# Fitting a helical minibinder to a DUF4065 protein

The starting design is a 65-residue minibinder that lays its first two helices against a DUF4065 domain-containing protein from a Chloroflexota bacterium.

Target sequence: MLDHASNAEAPVANPAAFNRRKFRELLIHVAAESEDDIRFGVTKLNTILYCSDLKAFAILGCAITGATYRKRDRGPVPEELPAVLREMEAEGEIERVEQRDLNLLLKRVVPLRAPDLSVFSARELEIVDRVILEMSTLDAAQSRLLSHLIVSWRIAGYDEVIPYHSAYISDRRPTHRELVERGLAPAPW

Starting binder: PFDPEEFIAAFEKLRKVLAEEIKEANDDETREDVRLYLESIKQDYKERTGNDTDKPDKYIDEAVQ

This is the structural model for those sequences.
């Protein structure tokens, strides 16, 4: 009986079509903009890609890359990342290095070319650059904690695809003022 | 694009997470906070879809029980 596995499984939970070209250019852009961030590693890269794609889905109605994100111990992980990294490394577009002297080993992606930003809209880049800025002051542990507080991460089971539509659910509790304005709570209380 | 059925599916999953929060805290303040949060999300759904359906109400009631 195979019907038990048919409910709401990936890739059905990922309604965005994966755009490999945008994923590659975004990866290079994020790595280039994070060049001076000594705490930038694969965990932070994954979190930036994740937040950018889900925020774009919620704000713009579509993801930037359409990558499929899974819930893992260290945060969300794009399924496509290992294959794309191998492809880009083989083509001489990136280098993968291990950085020591930061209390632990960080696996960094170093860009070997500039990104082609023409594949992105101005609104897409605004979202990405804001996420990069927000993440620039965090270490890996802080980045992992932030992802654990996001509704989309919280509602997915371990090793499950994180549904893009959960990005429409605000991860901030409304203020009393907002509730009053919407008729959900009495004013002025 | 926005898909109402996918939104409702995510809302139901959130309800389950918040129902555990209510069970653990077991107090009226937490129940009310969760109810208001879910109502605000329901309002977001109505505004986005233009839809007056009471479909999310079922899940809100189940969460605060």
């Amino acid at each position: 009986m195979l019907d038990h596995a048919s409910n709401a499984e990936a890739p059905v939970a990922n309604p965005a079509a994966f755009n490999r070209r945008k994923f590659r250019e975004l990866l290079i852009h994020v790595a280039a903009e994070s060049e001076d961030d000594i705490r930038f590693g694969v965990t932070k890269l994954n979190t930036i890609l994740y937040c950018s794609d889900l925020k774009a889905f919620a704000i713009l109605g579509c993801a930037i890359t359409g990558a499929t994100y899974r819930k893992r111990d260290r945060g969300p992980v794009p399924e496509e990342l290992p294959a794309v990294l191998r492809e880009m490394e083989a083509e001489g577009e990136i280098e993968r290095v291990e950085q020591r002297d930061l209390n632990l080993l960080l696996k960094r992606v170093v860009p070997l070319r500039a990104p082609d930003l023409s594949v992105f809209s101005a609104r897409e880049l605004e979202i990405v650059d804001r996420v990069i800025l927000e993440m620039s002051t965090l270490d890996a542990a802080q980045s992992r904690l932030l992802s654990h507080l996001i509704v989309s991460w919280r509602i997915a089971g371990y090793d499950e695809v994180i549904p893009y539509h959960s990005a429409y659910i605000s991860d901030r509790r409304p203020t009393h003022r907002e509730l009053v304005e919407r008729g959900l709570a009495p004013a002025p209380w | 694009p926005f898909d109402p059925e996918e939104f409702i599916a995510a809302f139901e999953k959130l309800r389950k997470v918040l129902a555990e929060e209510i069970k653990e805290a077991n107090d009226d303040e937490t129940r009310e906070d969760v109810r208001l949060y879910l109502e605000s999300i329901k309002q977001d759904y109505k505004e986005r879809t233009g839809n007056d359906t009471d479909k999310p109400d079922k899940y809100i009631d189940e969460a605060v029980q």

Helix 1 covers a largely nonpolar patch around target I155, H165, Y168 and I169. Helix 2 follows a target loop toward L179 and L184, while acidic binder side chains pair with target R173 and R182. Below, three-digit residue numbers belong to the target, and lower ones to the binder unless stated otherwise.

All structures and effects on binding come from a computer model, not from experiments. Each step makes one or more replacements in the best design so far, called the parent sequence.

## The central faces of the helices

Step 1 tries Y37→D + D44→S in helix 2. Y37 lies against R173 and P174 and hydrogen bonds to the S170 backbone, while D44 forms a salt bridge with R182. The variant ranks about the same, so the parent sequence stays. D37 pairs with R154 and R173, and S44 touches I169 and takes over the bond to S170. The new polar contacts may roughly repay those lost.

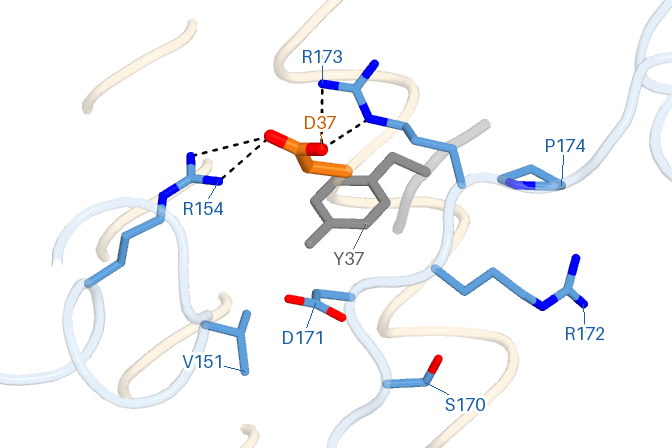
Y37→D near target R154, S170 and R173, with the old side chain in gray, the new one in orange and target residues in blue. In every panel, a dashed line is a polar contact in that particular model; the text counts only contacts that most of the models share.

Step 2 makes A10→V in helix 1, where alanine touches only S166. This design is predicted to bind more tightly and becomes the parent sequence. Valine reaches I155, P163 and H165 as well, suggesting that its branched, nonpolar side chain fills space that alanine leaves empty.

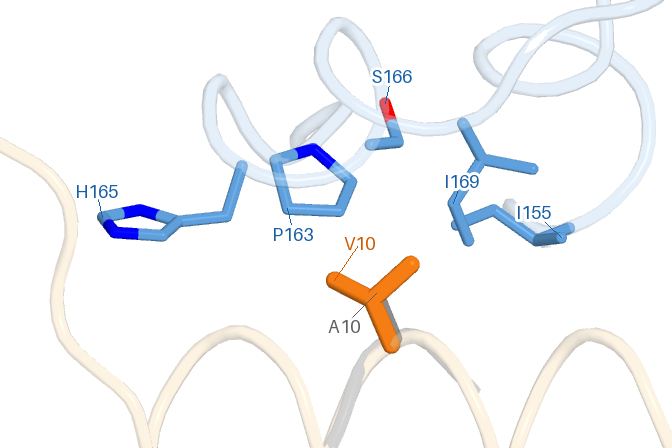
A10→V among target I155, P163, H165 and S166.

Step 3 combines E6→K + L36→N. E6 in helix 1 rests against H165, and L36 in helix 2 against L179. The pair ranks better and is carried forward. Both new residues keep the same partners, and Q43 gains a contact with L184. The contacts do not clearly explain the gain, and neither replacement can claim it alone.

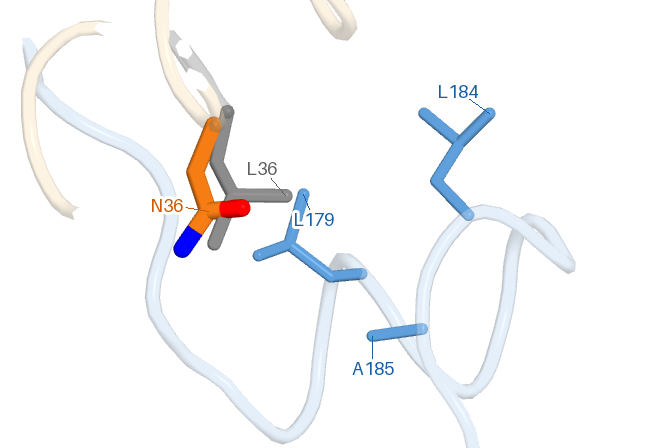
L36→N beside target L179, L184 and A185.

Step 4 puts aromatic rings into helix 2 with D44→Y + R48→F. D44 pairs with R182, and R48 leans on Y168. The design ranks far worse and is dropped. Y44 meets S170 and F48 still touches Y168, but the binder shifts, and both E21 and D33 lose their salt bridges to R173. Since step 1 gives up D44 without a net cost, added bulk is a likelier cause than the loss of that acid.

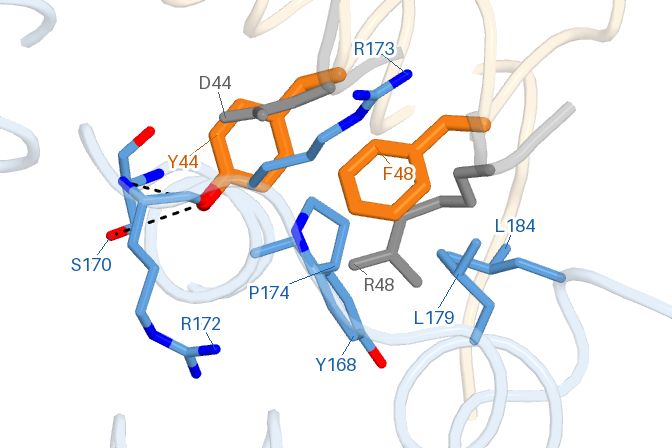
D44→Y + R48→F near target Y168, S170 and R173, with the old binder laid onto the new pose.

## The N-terminus and the edges of the interface

Step 5 makes P1→G + Q43→L + K55→R + P56→M. P1 touches target P15, and Q43 in helix 2 lies against R182 and L184. K55 and P56, in helix 3, have no lasting contact with the target. Predicted binding is tighter, and all four replacements join the parent sequence.

G1 forms a hydrogen bond with target G61, backbone to backbone. L43 keeps glutamine's partners, and positions 55 and 56 stay out of the interface. Glycine's flexibility, leucine's nonpolar surface or the removal of a proline from a helix could each help, but this step cannot separate them.

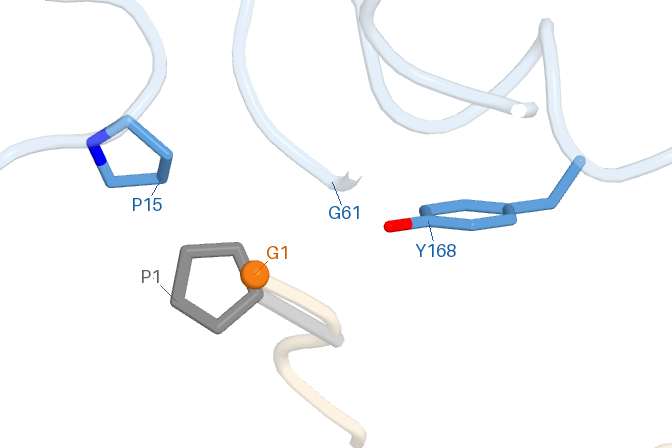
P1→G with target P15, G61 and Y168.

Step 6 tests D33→S, replacing a helix 2 acid that pairs with R173. The ranking hardly moves, and D33 stays. Serine hydrogen bonds to the same arginine, so a neutral polar partner seems sufficient here.

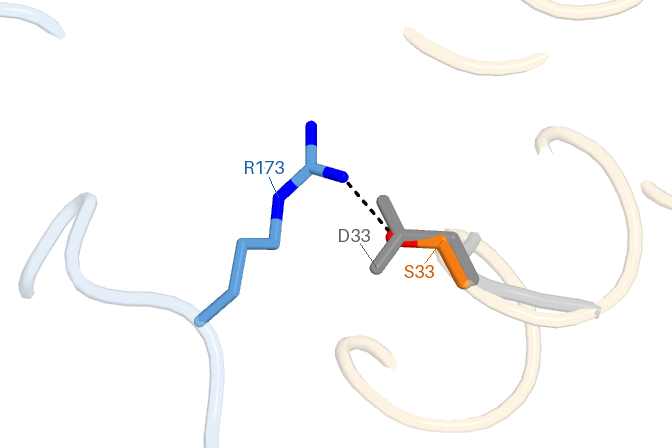
D33→S next to target R173.

Step 7 brings in G1→Y + F2→H + L18→E + E39→W. In the parent sequence, G1 bonds to target G61, F2 rests on Y168, L18 only grazes R154 and R173, and E39 touches L184. The variant is predicted to bind far more weakly and is discarded.

The N-terminus rearranges: Y1 takes over Y168, H2 meets target P15 and H165, and D3 loses its hold on H165. W39 stays by L184, and E18 gains salt bridges to R154 and R173. The disturbed terminus may outweigh those new charge pairs, though no replacement is isolated.

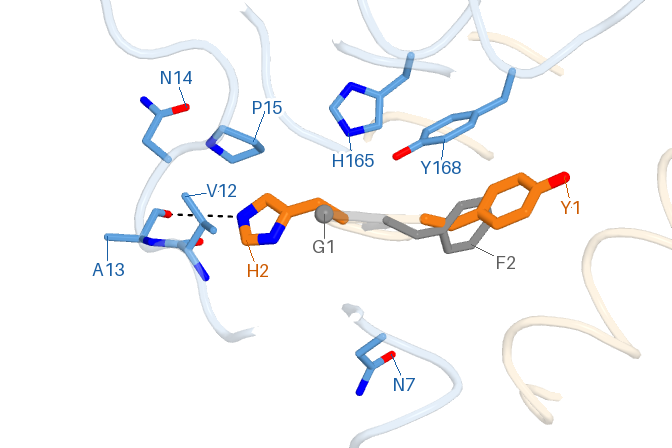
G1→Y + F2→H near target P15, H165 and Y168.

Step 8 tries K6→R + L43→F, where lysine touches H165 and leucine touches R182 and L184. It ranks level with the parent sequence and is not kept. R6 additionally reaches target P15 and bonds to the backbone of target V12, but F43 lets go of L184, and the salt bridges from E21 to R173 and E47 to R182 disappear. Gains and losses plausibly cancel.

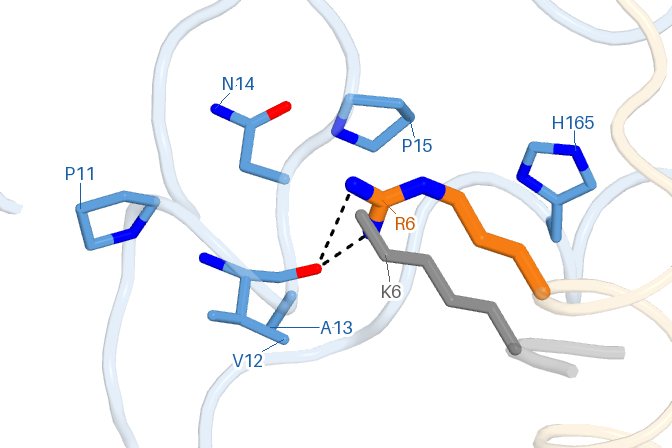
K6→R beside target V12, P15 and H165.

## Around target I155

Step 9 pairs V17→L + R48→Y. V17 in helix 1 sits against R154 and I155, and R48 against Y168. Predicted binding is essentially unchanged, so the parent sequence stands. L17 retains only R154, while Y48 turns to target L2 and A5. A ring at position 48 can evidently be accommodated, which hints that Y44 is the larger problem in step 4.

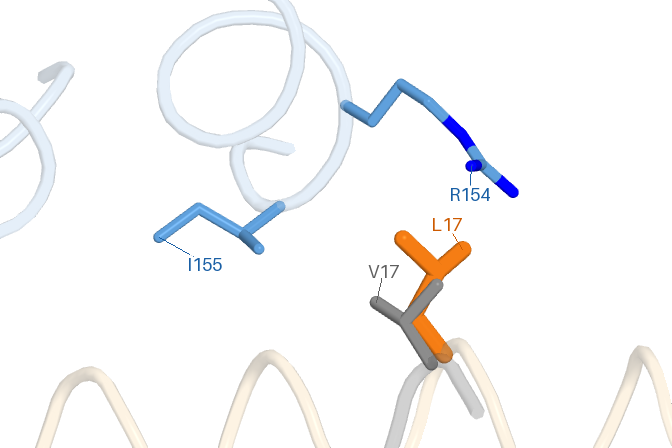
V17→L with target R154 and I155.

Step 10 restores two starting residues through V10→A + L43→Q. V10 nestles among I155, P163, H165 and S166, and L43 spans R182 and L184. The result ranks worse and is set aside. A10 reaches only S166, and Q43 only R182. Lost nonpolar contact is the likely cost, which agrees with step 2 for valine, although leucine's share remains unknown.

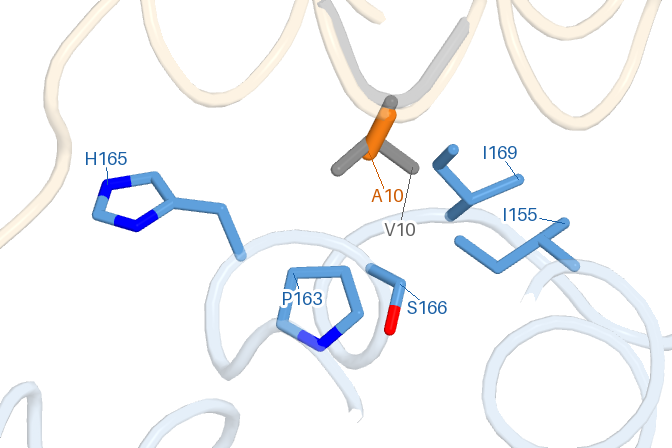
V10→A among target I155, P163, H165 and S166.

## Target R154, R173 and the surrounding surface

Step 11 makes L18→Q + E21→L in helix 1. L18 has only glancing contact with R154 and R173, whereas E21 forms salt bridges with both. The design ranks much like the parent sequence, which is retained. Q18 hydrogen bonds to R173, and L21 scarcely reaches it. Either the new bond compensates, or the salt bridges contribute little.

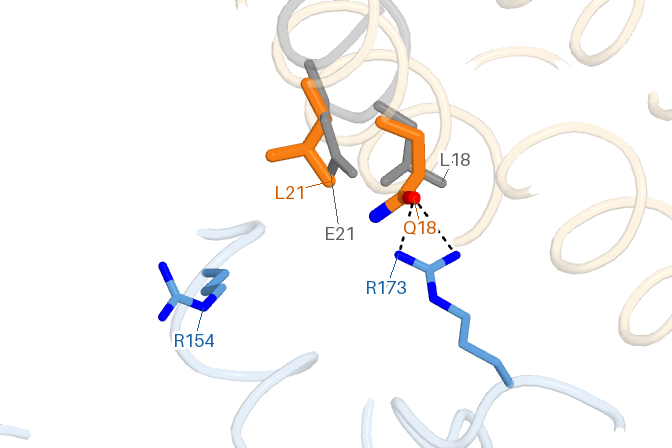
L18→Q + E21→L facing target R154 and R173.

Step 12 removes the charge from that same arginine-bound glutamate with E21→Q alone. Again there is no clear change in predicted binding, and E21 stays. Q21 merely brushes R154. The salt bridges appear dispensable, perhaps because surface charges are already well satisfied by water.

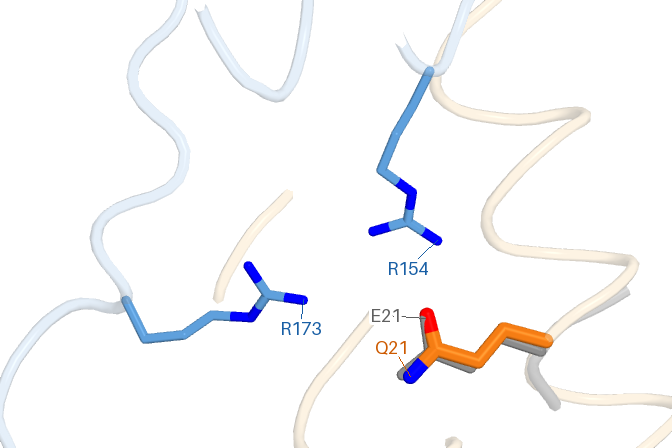
E21→Q beside target R154 and R173.

Step 13 isolates L18→Q, changing the leucine at the fringe of those arginines. The outcome is roughly a tie, and leucine remains. Q18 again bonds to R173, while E21 loses its pairing with R154, so one polar contact may simply be traded for another.

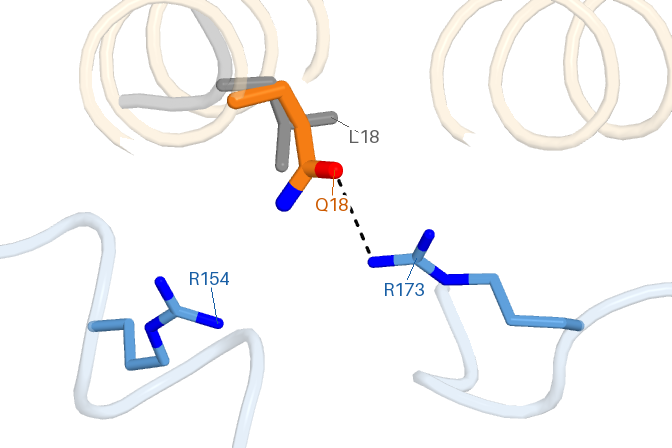
L18→Q beside target R154 and R173.

Step 14 tries L18→I + Y37→F. L18 is marginal to the interface, but Y37 lies along R173 and P174 and bonds to the S170 backbone. The variant is predicted to bind more weakly and is not adopted.

I18 makes no consistent target contact. F37 touches D171 and R173 but lacks the hydroxyl needed for the S170 bond. That loss is a plausible cause, especially as S44 supplies a substitute bond when tyrosine is replaced in step 1. An effect of isoleucine cannot be excluded.

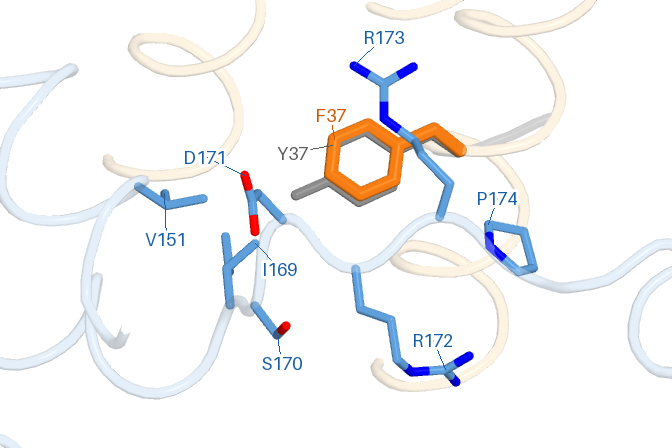
Y37→F by target S170, D171, R173 and P174.

Step 15 changes both helices with V10→K + L18→H + E39→Q + S40→Q. V10 occupies the hollow by I155 and P163, L18 skims R154 and R173, E39 touches L184, and the S40 backbone bonds to R182. The design ranks far worse, leaving the parent sequence in place. The model cannot place this binder reliably, so there are no new contacts to interpret. A long, charged lysine in valine's snug site is a reasonable suspect, but the other replacements may contribute.

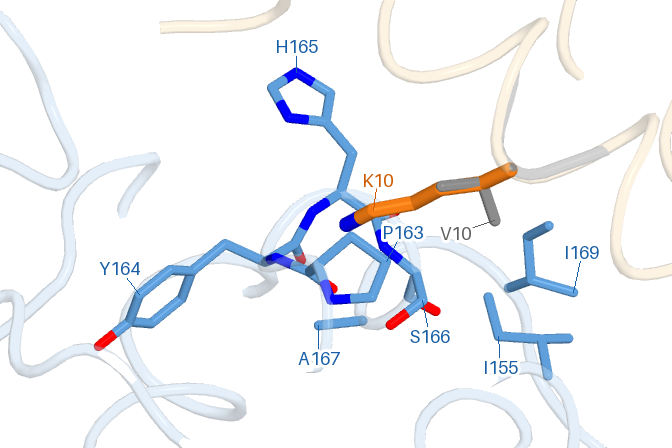
V10→K near target I155, P163, H165 and S166, with the variant laid onto the earlier design's pose.

## The interface as a whole

The best design is the one from step 5, which ranks far better than the start. It carries P1→G + E6→K + A10→V + L36→N + Q43→L + K55→R + P56→M.

Final binder: GFDPEKFIAVFEKLRKVLAEEIKEANDDETREDVRNYLESIKLDYKERTGNDTDRMDKYIDEAVQ

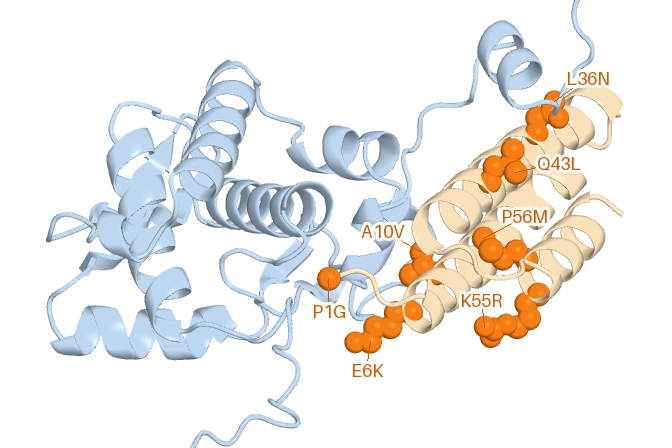
The whole final complex, with the target in pale blue, the binder in pale orange and side chains that differ from the start as orange spheres.

The predictions favor a nonpolar face on helix 1, with F7, V10, L14 and V17 covering the target patch around I155, Y168 and I169. The clearest preference is for a compact hydrophobic residue at position 10, where valine alone improves on alanine. On helix 2, they appear to favor tyrosine at 37, which combines a ring against R173 and P174 with a bond to the S170 backbone. Glycine at 1, lysine at 6, asparagine at 36 and leucine at 43 are supported only as parts of combinations.

Acidic residues face the target's arginines, but the charge at either 21 or 33 can go with little predicted effect, and extra hydrogen bonds nearby bring no clear gain. The changes to avoid, each inferred from combined replacements, are a long charged residue at 10, a bulky ring at 44, loss of the S170 bond without a substitute, and N-terminal changes that pull binder D3 away from target H165.